# Mutating a minibinder against a Rickettsiales protein

The target is the organic solvent tolerance-like N-terminal domain-containing protein from Rickettsiales bacterium.

Target sequence: MNKIIFLLILLSSISLSQNYSDPIEITADKMEWNRDKDIAVALGNAKAIQGNRILFANKIVASIAEKKNSGEIDTLHAIGNVKFMRDAEEAYGKEAIYDLKKETIVIEGNVSLKKNGNIMVGEKLLIDFRSGISQIEGAKNKGKVKMKYNSPSKD

Starting minibinder: EKMRYVLVLYPSVNGLPPRFLFGPFPNEEDAEAFLKEYRKDYKKAVKAGDAESMLKFYEKYARRMEKATEEALAAAAAQ

Backbone model:
């Protein structure tokens, strides 16, 4: 491999970025990377960290929307025993989708949100990191609790 | 102990920055130690704010990823 050509390509790719989002660091027992589909599957004790946001699951799928071929990751899909942590907040559920462009996380399935010793329960939790709004919803048909919870918008 | 893999992604970059896959690490402690070093070097390069600092950062970790690939291929060939 020609090292000079590699360095020139790398330099041209990086020099213009000014406001970096924190990188996403994913660890797991197994990692499958499909370069053709831009899909990575983190299987077993999967953990994704972005800044002060931590997402645990049995499995995390990182994928690119079909509209792009650039290697940019659009979503993290967390499956099984989901736990999300930010600062003093912990949220639990069966499944979650972290949308990196919208900067939101949606957690579903027997959802609980723990903050400062208080526990709220429902079926779906939406956290919008830009607005700082958190919304928890109960089941639709049987006297379920629907709450809106305004979490801190920033660490 | 279970082996661990580390994948690092850059979700909001308008270019094609390297994606890094590291591992296997023999255990979670080694993977976490690597991530601490990686994170420290990344923050330092970003704080410096110039292309040379970012290039040195990416060259360091690109070489580390290439070295792990060479070791995996050698291990497979020995079987």
């Amino acid at each position: 491999m020609n090292k000079i050509i590699f360095l020139l390509i790398l330099l041209s790719s990086i020099s213009l970025s000014q406001n970096y989002s924190d990188p996403i660091e994913i660890t797991a027992d197994k990692m499958e990377w499909n370069r053709d589909k831009d899909i990575a599957v983190a299987l077993g004790n999967a953990k994704a960290i972005q800044g002060n946001r931590i997402l645990f699951a049995n499995k995390i799928v990182a994928s690119i929307a079909e509209k792009k071929n650039s290697g940019e990751i659009d979503t993290l899909h967390a499956i099984g025993n989901v736990k999300f942590m930010r600062d003093a907040e912990e949220a639990y559920g069966k499944e979650a989708i972290y949308d990196l462009k919208k900067e939101t996380i949606v957690i579903e399935g027997n959802v609980s949100l723990k903050k400062n010793g208080n526990i709220m329960v429902g079926e779906k939790l939406l956290i919008d990191f830009r607005s700082g709004i958190s919304q928890i919803e109960g089941a639709k048909n049987k006297g379920k609790v629907k709450m809106k919870y305004n979490s801190p918008s920033k660490d | 102990e279970k082996m661990r893999y580390v994948l690092v992604l850059y979700p909001s970059v308008n270019g094609l920055p390297p994606r890094f896959l590291f591992g296997p690490f023999p255990n979670e402690e080694d993977a976490e130690a690597f991530l601490k070093e990686y994170r420290k070097d990344y923050k330092k390069a970003v704080k410096a704010g110039d292309a040379e600092s970012m290039l040195k950062f990416y060259e360091k970790y690109a070489r580390r990823m290439e070295k792990a690939t060479e070791e995996a291929l050698a291990a497979a060939a020995a079987q």

All structures and changes in binding described here come from computation, not measurement.

## The binder's first strand and the loop beyond it

R19Q, compared with the starting design, is predicted to preserve affinity for the target. In the binder's loop, Arg19 rests against the target's Trp33, and glutamine does the same, so this contact does not appear to need a charge. The starting design remains the reference, the best design so far, from which the next mutant is made.

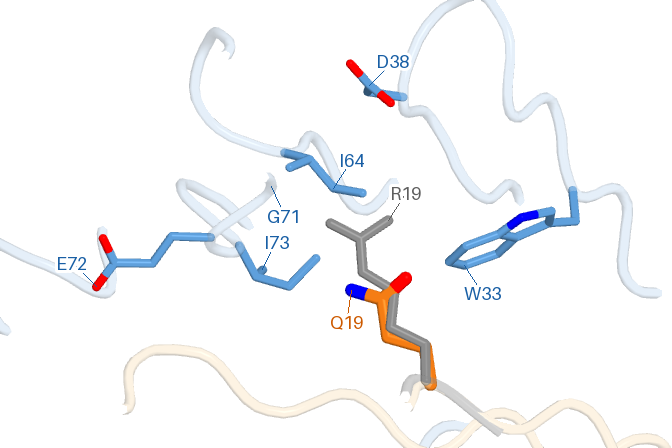
R19Q near the target's Trp33, with the old side chain gray, the new one orange and target residues blue. Each close-up shows one of several predicted models, with close polar atoms joined by dashes; a bond that most other predictions lack is treated as absent in the text.

Scoring L9R suggests essentially unchanged binding. Leu9, on the binder's first strand, forms a backbone hydrogen bond with the target's Ile24 and lies against its Trp33 and Ile73. In a shifted pose, arginine keeps the Ile24 bond and reaches along target residues Gly71 to Ile73, hydrogen bonding to the Gly71 backbone. These contacts may offset the loss of Trp33. The reference stands.

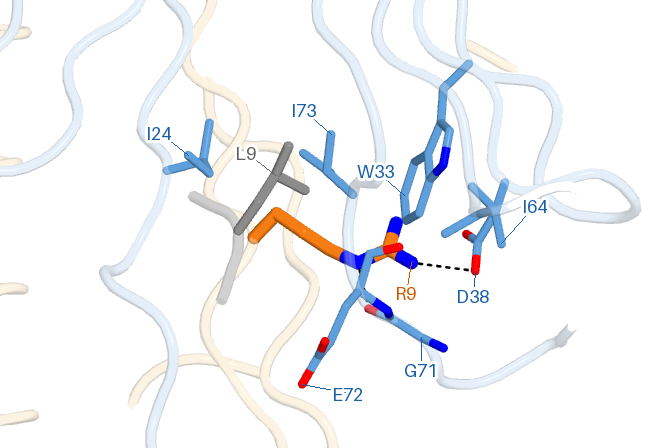
L9R among the target's Ile24, Trp33, Gly71 and Ile73.

Within the binder, V8Q sharply decreases predicted affinity. Val8, also on the first strand, only grazes target residues Pro23 to Glu25, and the mutant cannot be placed reliably on the target. Such light contacts explain little; valine's preference for β structure may help keep the strand in shape. Val8 stays.

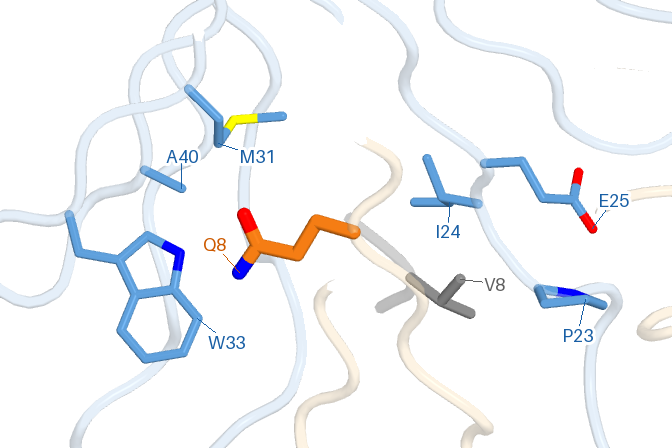
V8Q beside the target's Pro23, Ile24 and Glu25.

The V13L/P18I/A62L mutant, set against the reference, is modelled as a roughly equivalent binder. In the binder's loop, position 13 trades a faint contact with the target's Ser17 for packing against its Ile14, and position 18 begins to brush its Leu10. Position 62, in the binder's second helix, still has no stable partner. None of the three is kept.

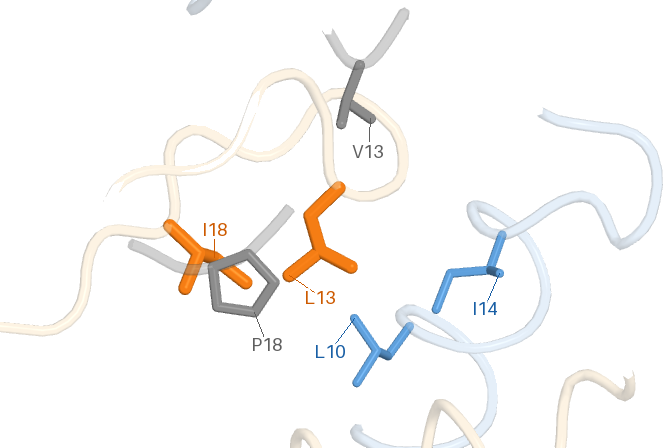
V13L and P18I near the target's Leu10 and Ile14, with the old binder superposed on the new pose.

L7E with L9Q is predicted to reduce affinity greatly. Both binder leucines pair their backbones with a target strand, while Leu7 meets the target's Ile26, Met31 and Trp33, and Leu9 its Trp33 and Ile73. The mutant has no dependable bound structure and is dropped. A carboxylate probably suits this nonpolar surface poorly, though the two effects cannot be separated.

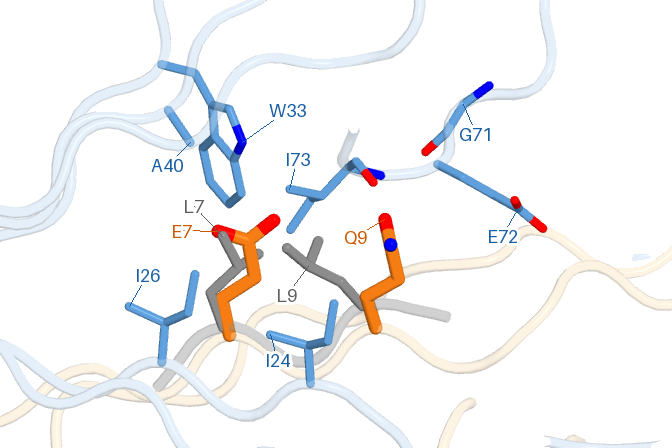
L7E and L9Q with the target's Ile24, Ile26, Trp33 and Ile73.

Scoring L7R suggests far poorer binding. The leucine's contacts with the target's Ile26, Met31 and Trp33 again give way to an uncertain pose. Unlike binder position 9, where arginine can reach a polar backbone, position 7 seems to offer a charge no such escape from hydrophobic surroundings. Leu7 stays.

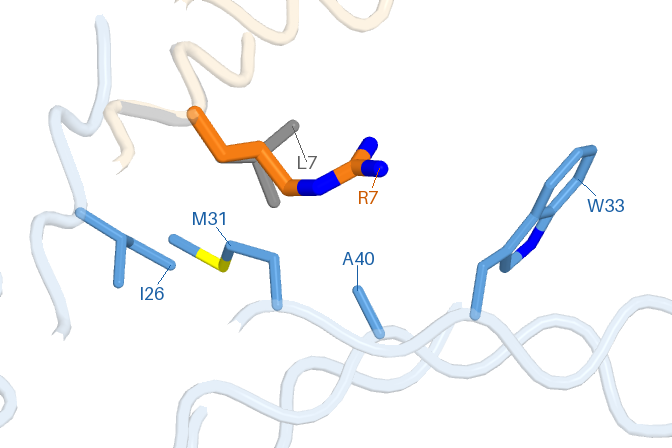
L7R beside the target's Ile26, Met31 and Trp33.

## The binder's long loop and amino terminus

Within the binder, N14F greatly increases predicted affinity. Asn14 has no lasting target contact, whereas phenylalanine lies against Leu10 in the target's hydrophobic amino-terminal stretch. The pose also shifts, bringing the binder's Tyr10 into a hydrogen bond with the target's Glu25, and the binder's Pro11 against the target's Pro23. Both nonpolar burial and repositioning may contribute. This mutant becomes the reference.

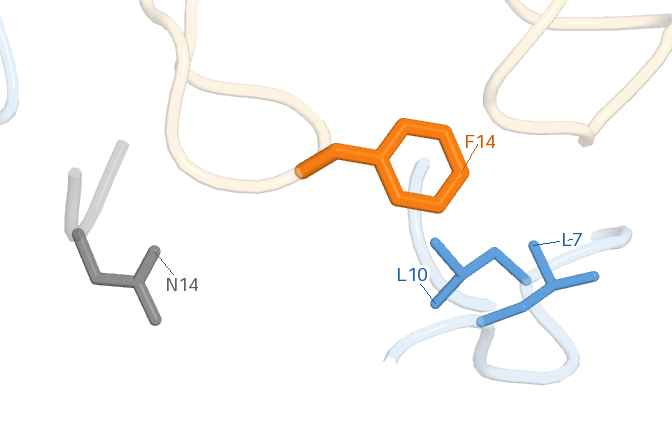
N14F near the target's Leu7 and Leu10, with the old binder superposed on the new pose.

The F20P/T69S mutant, set against the new reference, is expected to be a much weaker binder. Neither loop position 20 nor position 69 in the second helix holds a target contact before or after. The pose moves, however, and the binder's Pro11 leaves the target's Pro23, suggesting an indirect effect. The pair is discarded.

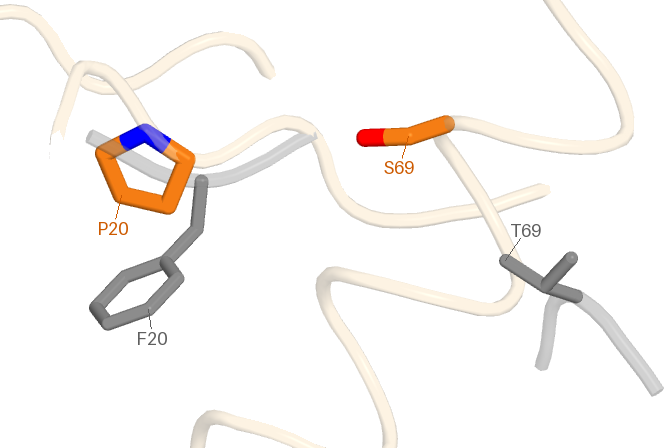
F20P and T69S, with no target residue close enough to draw.

F20P alone is predicted to reduce affinity greatly, so T69S is not needed for such a loss. Position 20 again makes no stable contact, but the binder shifts and its Leu7 loses the target's Trp33. Proline restricts the backbone and may redirect the loop unfavorably in this sequence context. The reference stands.

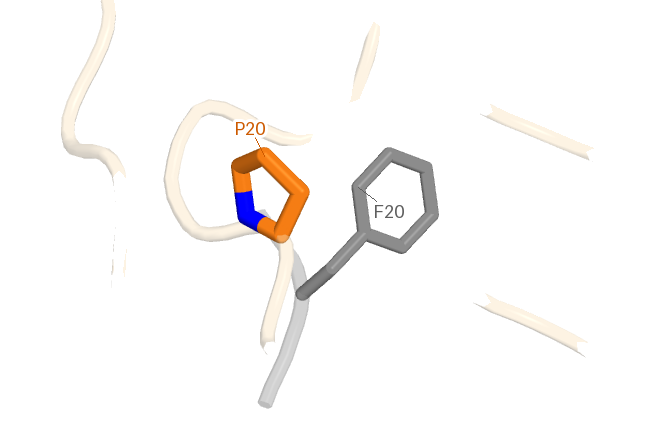
F20P, with no target residue close enough to draw.

Scoring R4A with R19E suggests far poorer binding. Arg4, on the binder's first strand, forms a salt bridge with the target's Asp29 and hydrogen bonds with its Thr27 and Asn45 backbone; the binder's Arg19 rests on the target's Trp33. No reliable complex emerges for the mutant. Alanine cannot supply those polar interactions, but the charge reversal may also matter. Neither mutation is kept.

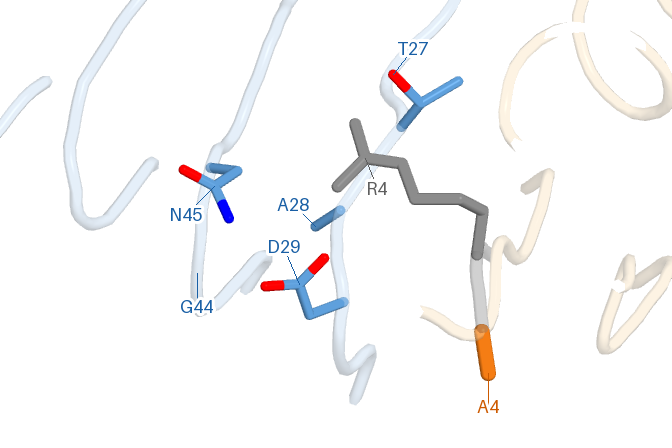
R4A near the target's Thr27, Asp29 and Asn45, with the mutant superposed on the earlier pose.

Within the binder, P17S with R19Y increases predicted affinity. Pro17 only skims the target's Ser70, whereas serine settles against its Glu72 and Ile73 and hydrogen bonds to the Ile73 backbone. Tyr19 keeps the contact with the target's Trp33 and adds a hydrogen bond to its Arg35. As the pose shifts, the binder's Ser12 also bonds to Glu72. The loop appears better anchored, and the pair enters the reference.

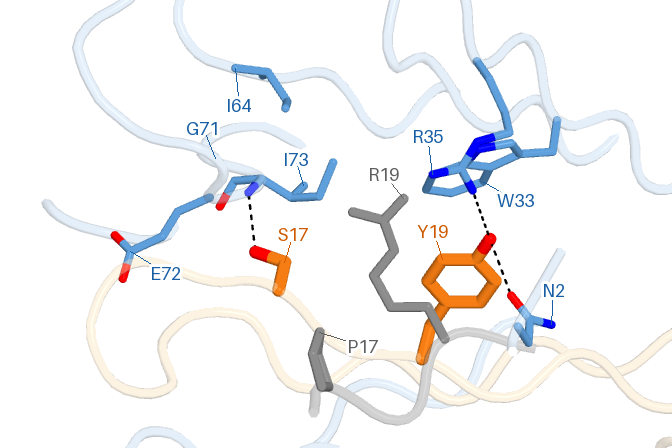
P17S and R19Y with the target's Trp33, Arg35, Glu72 and Ile73.

The S12G/F14M mutant, set against this reference, is computed to be a weaker binder. Glycine lacks the hydroxyl of Ser12, and the hydrogen bond to the target's Glu72 disappears. The binder's Phe14, now lying against the target's Leu8, gives way to a methionine with no stable partner. Either loss could be responsible, and both mutations are dropped.

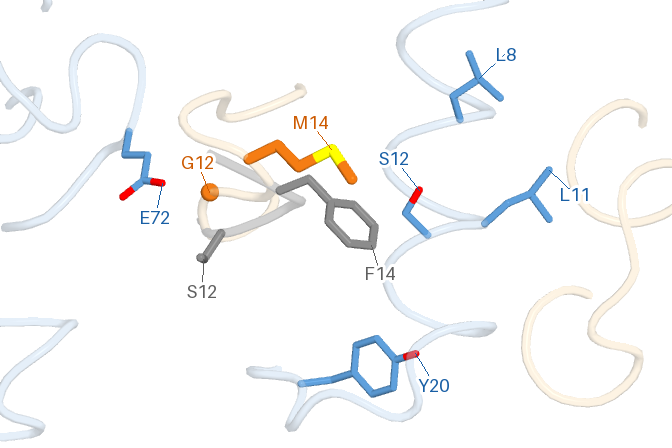
S12G and F14M with the target's Leu8, Tyr20 and Glu72.

M3L, compared with the reference, is predicted to reduce affinity greatly. Just ahead of the binder's first strand, both side chains only brush the target's Ala28 and Asp29, so local contacts do not explain the result. The pose shifts, and the binder's distant Gly15 and Ser17 lose hydrogen bonds to the target's Glu72 and Ile73. Met3 stays.

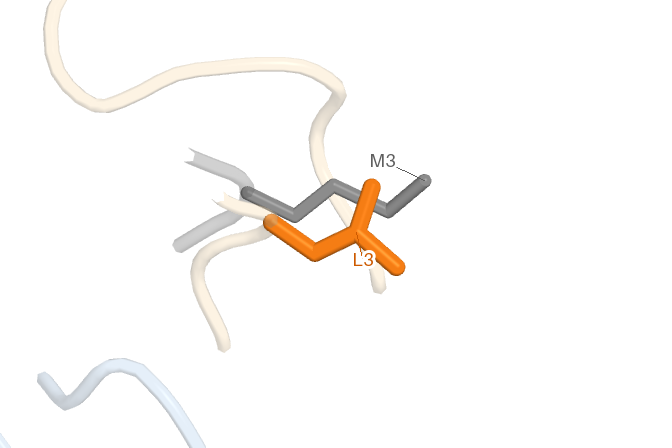
M3L, with no target residue close enough to draw.

## The long loop, second strand and first helix

Scoring S17P with A31S suggests far poorer binding. Restoring proline removes the contacts of the binder's Ser17 with the target's Glu72 and Ile73, and nearby loop hydrogen bonds vanish as the pose moves. Position 31, in the binder's first helix, has no stable contact either way. The reversion is the likelier cause, though it is not isolated. The reference stands.

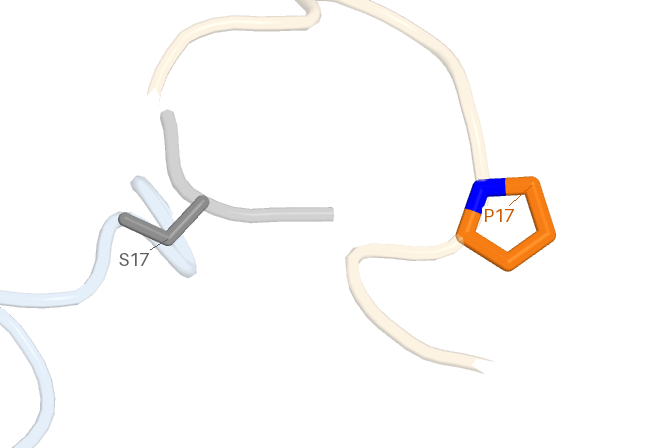
S17P, with the old binder superposed on the new pose and no target residue close enough to draw.

Within the binder, F20P with P24R leaves predicted affinity about the same. Unlike Phe20, Pro20 now reaches the target's Trp33 in a shifted pose, while position 24, on the second strand, remains without a partner. Proline at position 20 is thus tolerated in some settings, perhaps because removing Pro24 frees the backbone. The pair is not adopted.

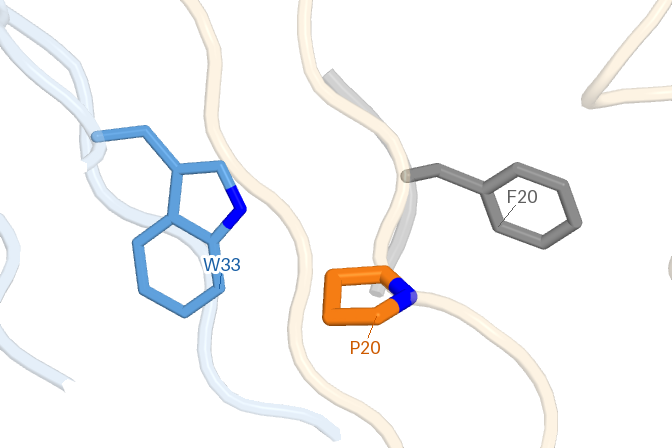
F20P beside the target's Trp33, with the old binder superposed on the new pose.

The Y10F/F20P/Y38L mutant is modelled as a much weaker binder than the reference. The binder's Phe10 lies against the target's Pro23 as tyrosine does, Pro20 finds no partner, and Leu38 in the first helix gains only a glancing contact with the target's Glu25. The binder's Gly15 also loses its bonds to the target's Gly71 and Glu72. No single mutation can be blamed, and none is kept.

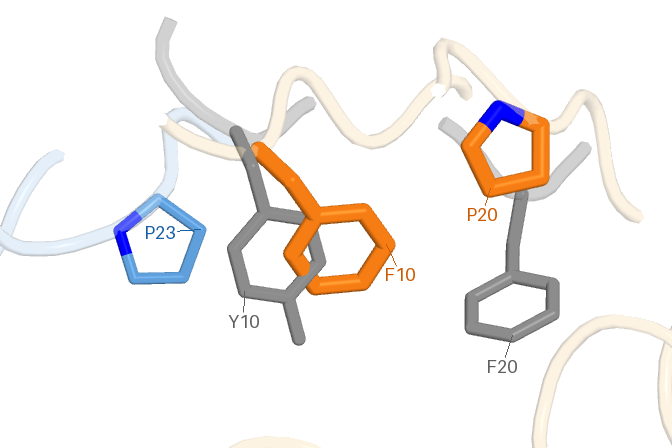
Y10F and F20P, with the target's Pro23.

F14N with Y19R is predicted to reduce affinity greatly. Asparagine exchanges the ring's packing against the target's Leu8 for a faint contact with its Ser13. Arginine keeps the target's Trp33 and replaces the hydrogen bond to its Arg35 with salt bridges to its Asp38 and Glu66. These apparently cannot offset the losses, which include the contact of the binder's Leu7 with the target's Ile26. The reference stands.

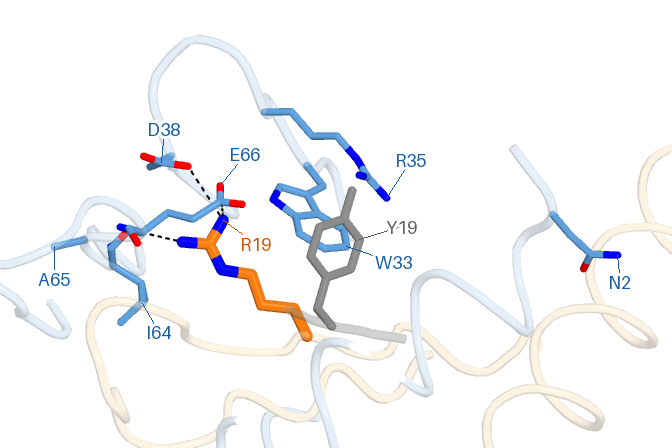
Y19R among the target's Trp33, Arg35, Asp38 and Glu66.

Scoring Y10F, F20P and P24R together suggests better binding. The binder's Phe10 keeps the contact with the target's Pro23, Pro20 gains the target's Trp33, and position 24 still has no partner. In the shifted pose, the binder's Phe22 meets the target's Met31 and Trp33, extending the hydrophobic interface while some loop hydrogen bonds are lost. Since F20P/P24R alone is neutral, removing the Tyr10 hydroxyl appears to help in this context. All three are kept.

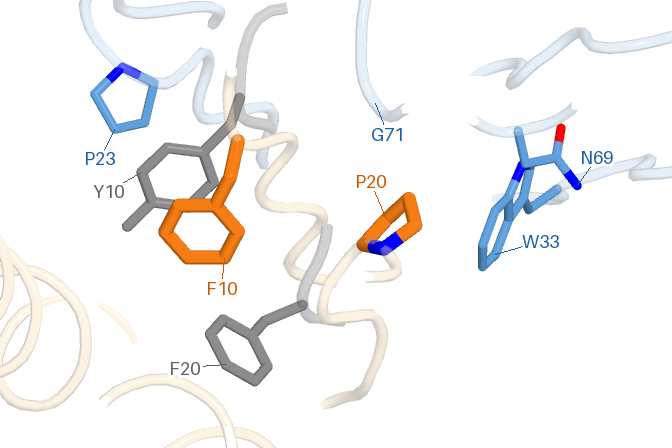
Y10F and F20P with the target's Pro23 and Trp33.

## The interface as a whole

This last mutant is the best design overall. It carries Y10F, N14F, P17S, R19Y, F20P and P24R, has a confidently modelled interface, and is predicted to bind far better than the starting design.

Final sequence: EKMRYVLVLFPSVFGLSPYPLFGRFPNEEDAEAFLKEYRKDYKKAVKAGDAESMLKFYEKYARRMEKATEEALAAAAAQ

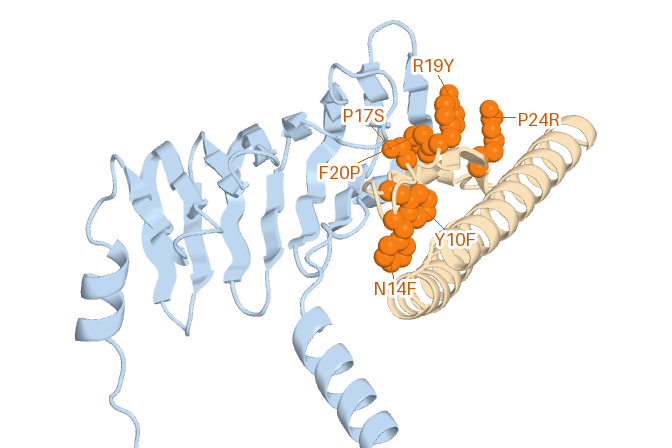
The final complex, with the target pale blue, the binder pale orange and side chains that differ from the start as orange spheres.

The predictions favor a binder that pairs a strand with the target, with binder residues Tyr5, Leu7 and Leu9 bonding to the backbone of target residues Ala28, Ile26 and Ile24. On that strand they favor a hydrophobic side chain at position 7, a strand-forming valine at 8 and probably arginine at 4, opposite the target's Asp29. Position 9 accepts leucine or arginine. The binder's first helix adds salt bridges from Glu32 and Arg39 to the target's Lys47 and Glu25, although no mutant tests them.

In the binder's loop, the predictions favor phenylalanine at 14, though its target partner wanders from Leu10 to Leu8 and finally Tyr20, so no fixed pocket is established. Ser17 and Tyr19 help as a pair, yet neither is a main contact in the final model. Phe10, Pro20 and Arg24 are favored together, with the binder's Pro20 and Phe22 covering the target's Trp33.

The predictions argue against a charge at binder position 7, glutamine at 8, leucine at 3, and proline at 20 without P24R. Several of these positions make little direct contact, so a residue's distance from the target is no guarantee that it can be changed freely.